# Recognition of an RNA polymerase alpha-domain protein by an antibody Fv

The surface covered by this antibody Fv comprised a helical face, the loop following it and the nearby N-terminus of the target, an RNA polymerase alpha subunit C-terminal domain-containing protein from Hyphomicrobiales. All structures and binding effects were predicted by computation, and none was measured.

Target sequence: MAMRLRRRALDQLLQGRHAYKGGRTLAQRARNLTTIATAYSWDELLAERGIGQVTALEVERWLALNGLQLRQVGIGPFRHG

Starting Fv: VH: EVQLEQSGAELMKPGASVKISCKATGYSITKYATEWIKQRPGHSLEWIGEIYARHGGTYYNEKVKGKVTFTADASSNTAYMQLSSLTSEDSAVYYCARLLRGALYWGQGTTLTVSS VL: DIELTQSPATLSVTPGDSVSLSCRASQSVSNILHWYQQKSHESPRLLIKYASTLESGIPSRFSGSGSGTDFTLSINSVETEDFGVYFCQQYSLSGITFGGGTKLDIK

Predicted complex (target, then binder):
């Protein structure tokens, strides 16, 4: 992992609504940041305190570097191209 | 086979608007960001910005803010860039590219010429 | 923004020569530095990703090295199809920037 999340995003992932998916301790969560981040949809991420569009895009770019992406929303059994 | 096919060359007058398409085959545009890049003769490559078709998130370089709009249509697997209020400074080749783990896989480019 | 400075701007060589092209970043990009070749009237082609990983289908005479701020693209025994422009690209949390390019010309 060559790229590090900035403090604002890091703090919210470690303490936000999906933080528990990374583990019980801050150390466990810090090791599992991608598990936490991929639990968010775009709208959920923007709803976290201190997360604006710039910070949310930084998380998305960080995930993309790891071959990952935010959770997809709005894709249901009736959504076809 | 993974490909990005862009719409054809455009000759436009100042003040007009144009929409360039970028159709992906071999993958879904909801899986990777689509990047847009401007290349003018005698100038460096300029990253215009990106769209995440999965959720519609976009970023625009400050130099193009207010001039450029990205959209995407998952059903046609196509990303779009619209340029408005064209000037001669907008004459360039425009590329779309698939972002894969930080690296770029480029479309063939679309030449835009803006002249009076 | 992370500025990428490529040198030299132009490099004139004879086929068979070996060359090295430089890309310097204004701040560390770790190994997230990629190299592209662009021939006249063509779109860029990915050559090297992550500073040193050769892209599938690219001849083994191309290689890359470096990390942090100083990166090198090397071509061992230049062939006539190698002439064109080479540029580097970084990817970071703030987005994408490109180097200004190095034109590889026949001497």
């Amino acid at each position: 992992m060559a790229m590090r999340l900035r403090r604002r995003a890091l703090d919210q992932l470690l303490q936000g609504r999906h933080a528990y998916k990374g583990g019980r301790t801050l150390a466990q969560r810090a090791r599992n940041l991608t598990t936490i981040a991929t639990a968010y949809s775009w709208d959920e991420l923007l709803a976290e305190r201190g997360i604006g569009q710039v910070t949310a895009l930084e998380v998305e770019r960080w995930l993309a570097l790891n071959g990952l992406q935010l959770r997809q929303v709005g894709i249901g059994p009736f959504r076809h191209g | 086979e993974v490909q990005l096919e862009q719409s054809g060359a455009e000759l436009m007058k100042p003040g007009a608007s144009v929409k360039i398409s970028c159709k992906a085959t071999g993958y879904s545009i909801t899986k990777y960001a689509t990047e847009w890049i401007k290349q003018r003769p005698g100038h460096s490559l300029e990253w215009i910005g990106e769209i995440y078709a999965r959720h519609g998130g976009t970023y625009y370089n400050e130099k193009v803010k207010g001039k450029v709009t990205f959209t995407a249509d998952a059903s046609s697997n196509t990303a779009y860039m619209q340029l408005s209020s064209l000037t001669s400074e907008d004459s360039a080749v425009y590329y779309c590219a698939r972002l894969l783990r930080g690296a770029l896989y480029w479309g063939q480019g679309t030449t835009l010429t803006v002249s009076s | 923004d992370i500025e990428l400075t490529q040198s030299p701007a132009t490099l004139s060589v004879t086929p068979g020569d070996s060359v090295s092209l430089s890309c310097r970043a204004s701040q560390s990009v770790s190994n997230i530095l990629h190299w592209y070749q662009q021939k006249s009237h063509e779109s860029p082609r990915l050559l090297i990703k992550y500073a040193s990983t050769l892209e599938s289908g690219i001849p083994s005479r191309f290689s890359g090295s470096g990390s942090g701020t100083d990166f090198t693209l090397s071509i061992n025994s230049v062939e006539t199809e190698d002439f064109g422009v080479y540029f580097c690209q970084q990817y970071s949390l703030s987005g994408i920037t490109f180097g200004g390019g190095t034109k590889l010309d026949i001497k």

The prefixes H: and L: mark the antibody's heavy and light chains, and unprefixed residues belong to the target. Numbering is sequential along each chain. Each design was made from, and compared with, the best one so far, called the parent sequence.

## 1. H:T58P

H:Thr58 in CDR-H2 formed a backbone hydrogen bond with Gln53. With proline there, predicted binding was far weaker, and the complex could not be modelled reliably. Proline lacks an amide hydrogen and restricts the backbone, so it may have disrupted that bond or the loop's shape.

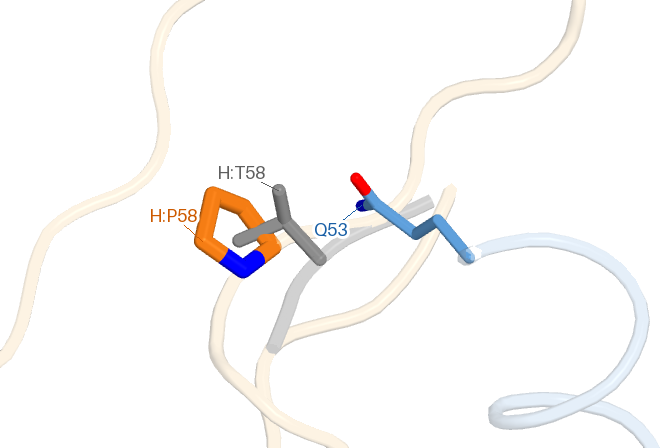
H:T58P overlaid on the parent's pose near Gln53, with the old side chain gray, the new one orange and target residues blue. Here and below, any dashes link polar atoms that lie close in one sampled model; the text counts only contacts that most of the models share.

## 2. L:L93E

L:Leu93 in CDR-L3 nestled among Met3, Leu5, Glu58 and Trp62, with a backbone hydrogen bond to Arg61. The glutamate design scored far below the parent sequence and had no dependable binding geometry. A negative charge was probably ill suited to a largely hydrophobic patch bordered by Glu58.

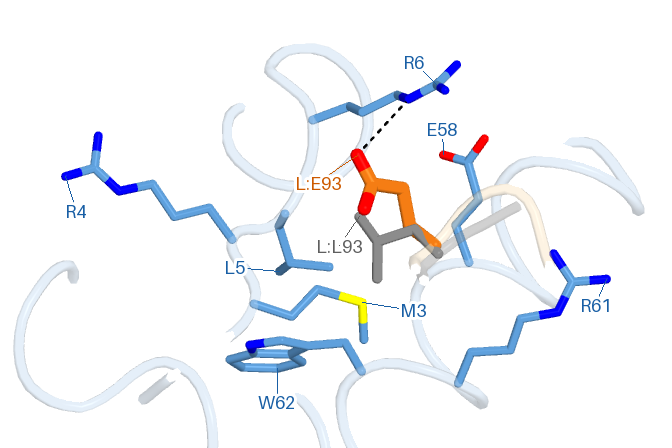
L:L93E with Met3, Leu5, Glu58, Arg61 and Trp62.

## 3. H:Y52E

H:Tyr52 in CDR-H2 lay against Leu57 and Glu60. Glutamate was predicted to impair binding severely, leaving the Fv's placement uncertain. Loss of the aromatic surface and repulsion from Glu60 were both plausible causes.

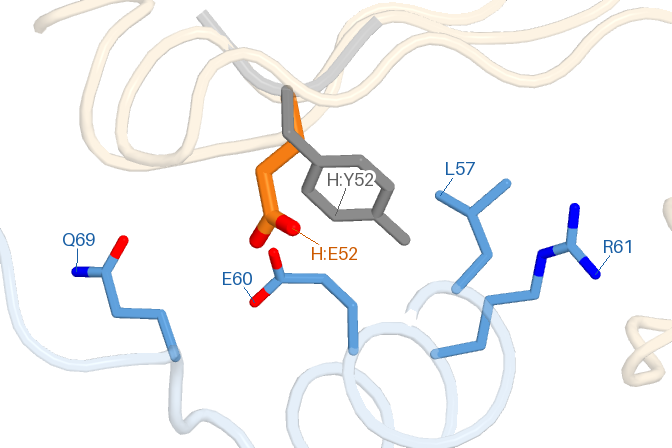
H:Y52E overlaid on the parent's pose, with Leu57, Glu60, Arg61 and Gln69.

## 4. L:Y91P and L:L93I

In CDR-L3, L:Tyr91 contacted Met3, Arg61 and Leu65 and hydrogen-bonded to the Arg61 backbone, while L:Leu93 occupied the patch around Trp62. Replacing both produced a design that underperformed badly in silico. No trustworthy complex emerged. Proline may have removed useful packing or bent the loop, but its effect could not be separated from that of isoleucine.

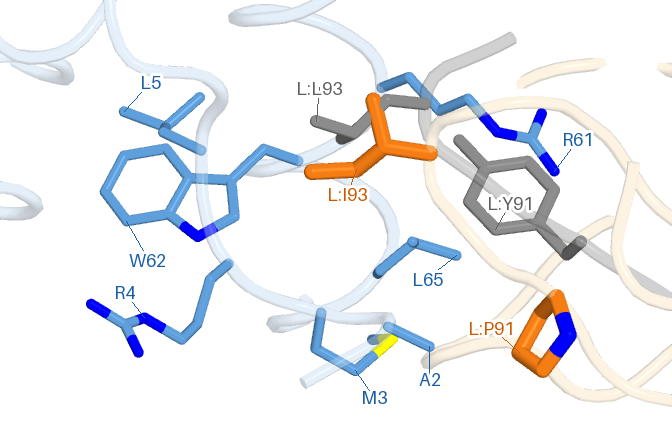
L:Y91P and L:L93I with Met3, Leu5, Arg61, Trp62 and Leu65.

## 5. H:Y59E and L:L93V

H:Tyr59 in CDR-H2 only grazed Leu57 and Arg61, whereas L:Leu93 sat closely against Met3, Leu5, Glu58 and Trp62. Predicted binding was much weaker for the pair, and the binding mode was unresolved. The shorter valine may have covered the hydrophobic patch poorly, although the new glutamate could also have been responsible.

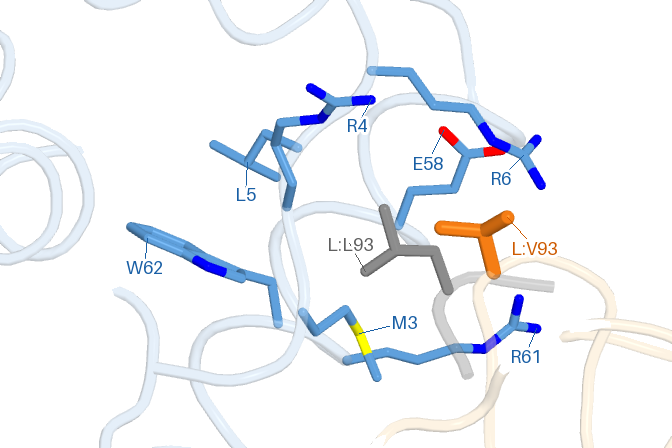
L:L93V overlaid on the parent's pose, with Met3, Leu5, Glu58 and Trp62.

## 6. L:S30D and L:Y91F

L:Ser30 in CDR-L1 rested against Ala2, and L:Tyr91 combined its packing with a hydrogen bond to the Arg61 backbone. This design outperformed the parent sequence in silico, and both mutations were carried forward.

L:Phe91 kept the contacts with Met3, Arg61 and Leu65 without the hydrogen bond, and L:Asp30 scarcely reached Ala2. L:Leu93 gained contact with Arg6, while H:Arg54 lost its hydrogen bond to Gln72 and L:Ile32 its packing against Ala2. The tyrosine hydroxyl thus appeared dispensable. Aspartate may have complemented the target's arginine-rich N-terminus, but neither mutation could be credited alone.

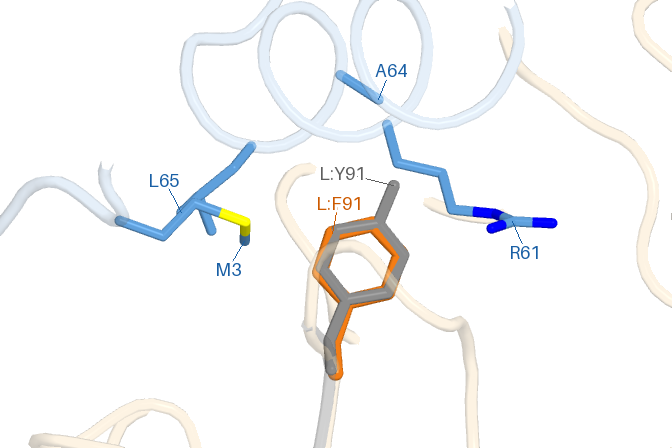
L:Y91F with Met3, Arg61, Ala64 and Leu65.

## 7. H:Y52W

Tryptophan replaced H:Tyr52, the ring beside Leu57 and Glu60. The design scored about level with the parent sequence and was not retained. H:Trp52 kept those contacts and extended to Arg61 and Ala64, while L:Leu93 lost Arg6. The site seemed to accept a larger aromatic group without rewarding it.

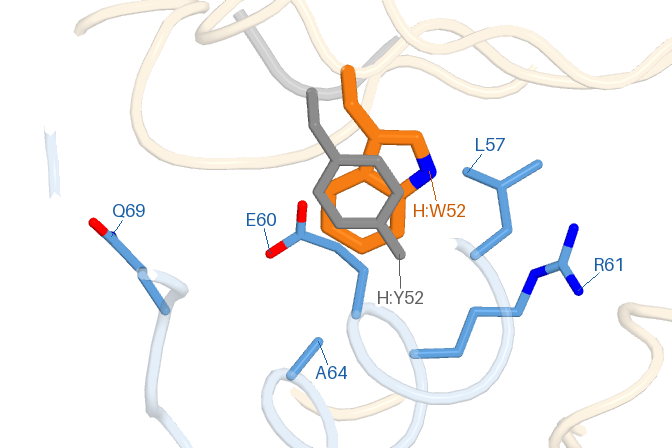
H:Y52W with Leu57, Glu60, Arg61 and Ala64.

## 8. H:Y32A

H:Tyr32 in CDR-H1 made only glancing contact with Gln69. Trimming it to alanine left predicted binding essentially unchanged, and the parent sequence stood. H:Ala32 had no persistent target contact, and L:Ile32 gained one with Met3. This peripheral ring probably contributed little.

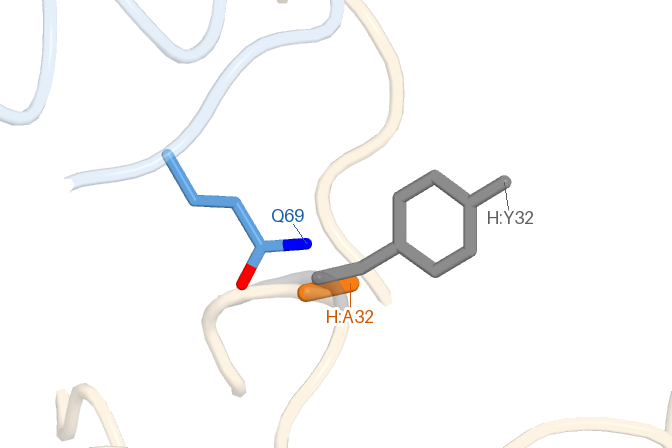
H:Y32A with Gln69.

## 9. H:E50Y

H:Glu50 in CDR-H2 formed a salt bridge with Arg61. Tyrosine was predicted to improve binding, and this design became the parent sequence.

H:Tyr50 lay against Leu57 and Arg61, while H:Glu35 took over the salt bridge. H:Tyr52 gained packing with Arg61, as did H:His55 with Glu60, whereas L:Leu93 lost its Arg6 contact and its backbone hydrogen bond to Arg61. The likely benefit was added aromatic packing with the charge of Arg61 still compensated.

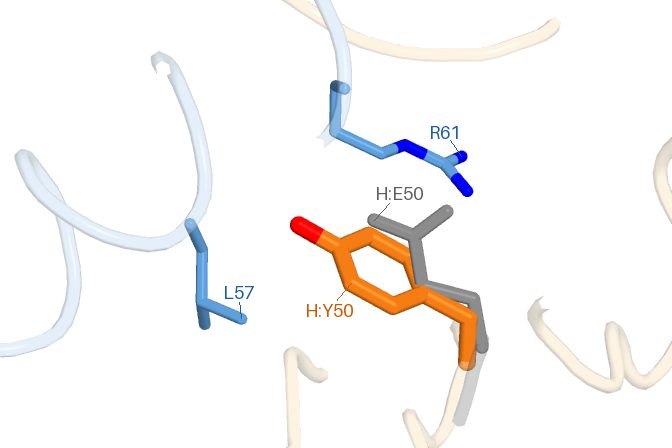
H:E50Y with Leu57 and Arg61.

## 10. L:S92L

L:Ser92 in CDR-L3 lightly brushed Met3. The leucine design scored below the parent sequence and was set aside. L:Leu92 did pack against Ala2, so the contacts offered no clear explanation for the decline.

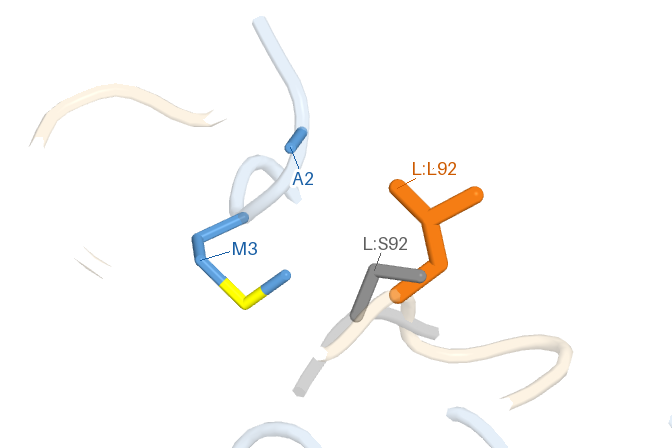
L:S92L with Ala2 and Met3.

## 11. L:L93F

L:Leu93 now contacted Met3, Leu5, Arg61 and Trp62. Phenylalanine performed about equally in silico, so leucine stayed. The ring retained Met3, Leu5 and Trp62, added Arg4 and Glu58, and gave up Arg61. Either side chain apparently covered the hydrophobic patch adequately.

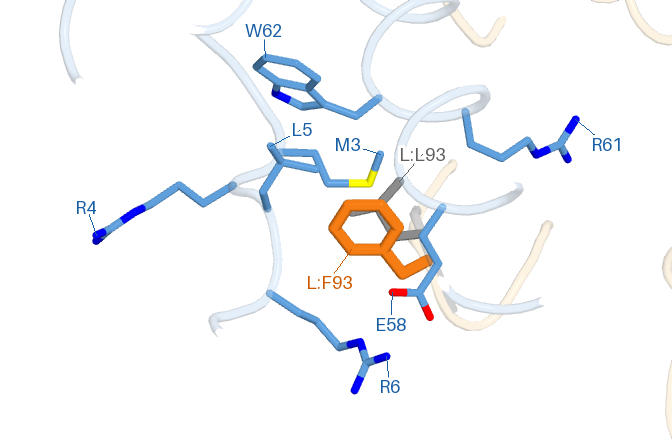
L:L93F with Met3, Arg4, Leu5, Glu58 and Trp62.

## 12. H:Y52R and H:G56V

H:Tyr52 lay across Leu57, Glu60 and Arg61, while H:Gly56 in the same loop had no lasting target contact. Together the mutations greatly weakened predicted binding, and no reliable arrangement of the complex was found. Arginine may have fitted poorly beside Arg61, or valine may have strained a turn that depended on glycine.

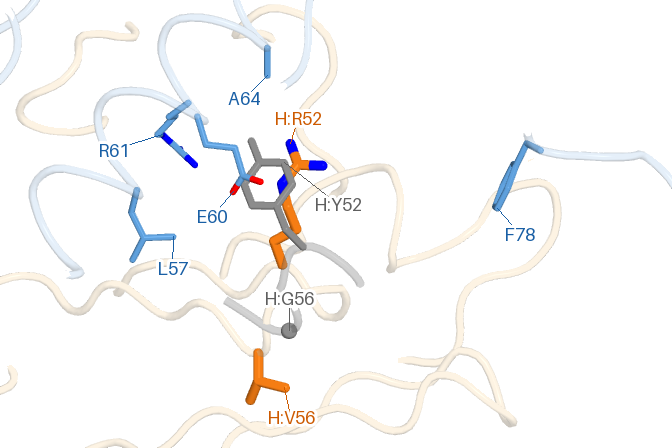
H:Y52R and H:G56V with Leu57, Glu60, Arg61, Ala64 and Phe78.

## 13. H:G57K

H:Gly57 in CDR-H2 skimmed Trp42, Gln53 and Leu57. With lysine, the design scored far below the parent sequence. H:Lys57 settled against Trp42 and Gln53, but H:Tyr50 lost its packing with Leu57. The added bulk may have shifted the loop, making new contacts at the expense of a more useful one.

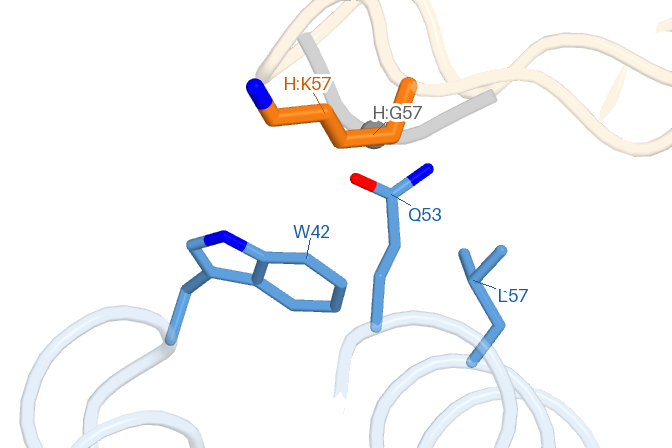
H:G57K with Trp42, Gln53 and Leu57.

## 14. H:L99S and L:I96V

H:Leu99 in CDR-H3 and L:Ile96 in CDR-L3 each made marginal contact with Arg61. Predicted binding hardly changed with the smaller residues, and neither was kept. Both remained at the fringe of Arg61, suggesting that bulk mattered little there.

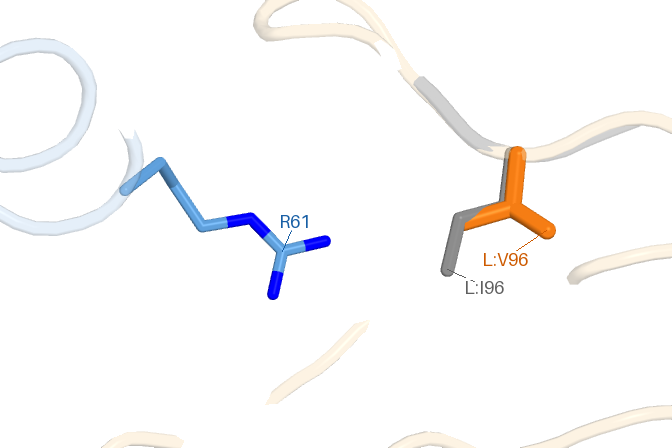
L:I96V with Arg61.

## 15. H:Y52N and H:H55N

Within CDR-H2, H:Tyr52 covered Leu57, Glu60 and Arg61, and H:His55 leaned against Trp42 and Glu60, hydrogen-bonding to the latter. The double asparagine design underperformed by a wide margin in silico and gave no credible bound geometry. The small amides probably could not replace the rings' packing, though each mutation's share was unknown.

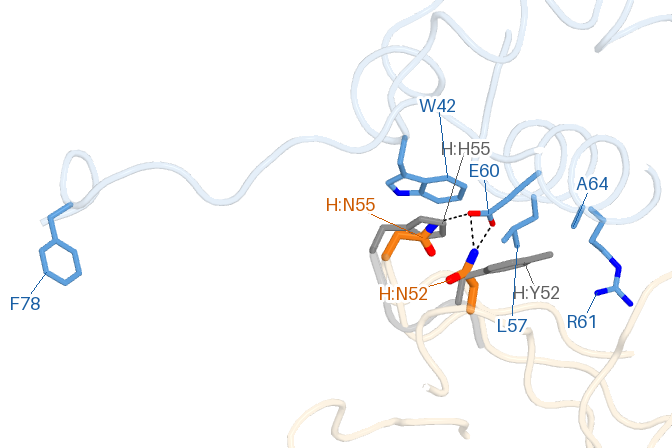
H:Y52N and H:H55N with Trp42, Leu57, Glu60 and Arg61.

## The final design and the target's preferences

Design 9 was the best overall, carrying H:E50Y, L:S30D and L:Y91F. It scored far above the starting Fv, and its interface was predicted with moderate confidence.

Final Fv: VH: EVQLEQSGAELMKPGASVKISCKATGYSITKYATEWIKQRPGHSLEWIGYIYARHGGTYYNEKVKGKVTFTADASSNTAYMQLSSLTSEDSAVYYCARLLRGALYWGQGTTLTVSS VL: DIELTQSPATLSVTPGDSVSLSCRASQSVDNILHWYQQKSHESPRLLIKYASTLESGIPSRFSGSGSGTDFTLSINSVETEDFGVYFCQQFSLSGITFGGGTKLDIK

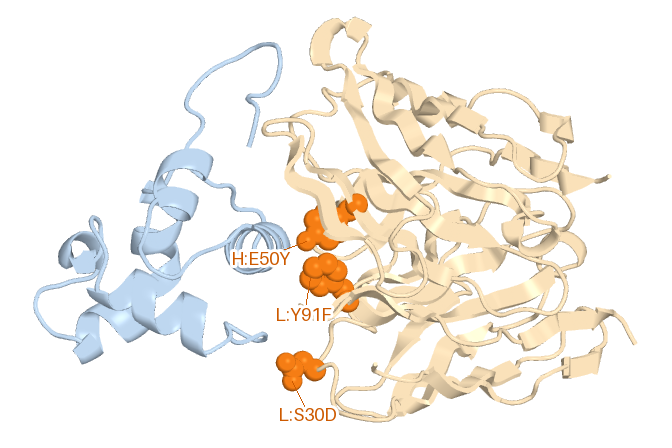
The final complex, with the target pale blue, the binder pale orange and side chains that differ from the start as orange spheres.

The predictions favored aromatic side chains around Leu57, Arg61 and Leu65: tyrosine at H:50, tyrosine or tryptophan at H:52, and phenylalanine at L:91, the last introduced together with L:Asp30. H:Glu35 supplied the countercharge for Arg61. At L:93, leucine or phenylalanine suited the patch formed by Met3, Leu5 and Trp62.

Modelled hydrogen bonds surrounded this core, linking H:His55 to Glu60, the H:Thr58 backbone to Gln53 and the H:Lys31 backbone to Gln69. H:Arg101 and L:Tyr50 bonded to the backbones of Asn66 and Leu65, respectively.

The predictions disfavored glutamate at H:52 or L:93, proline at H:58, lysine at H:57 and, less severely, leucine at L:92. Paired mutations that removed the ring at H:52 or L:91, or put a beta-branched residue at L:93, also fared poorly. Overall, they favored a binder that enclosed Arg61 in aromatic packing, kept an acidic partner beside it and left the glycine-containing stretch of CDR-H2 undisturbed.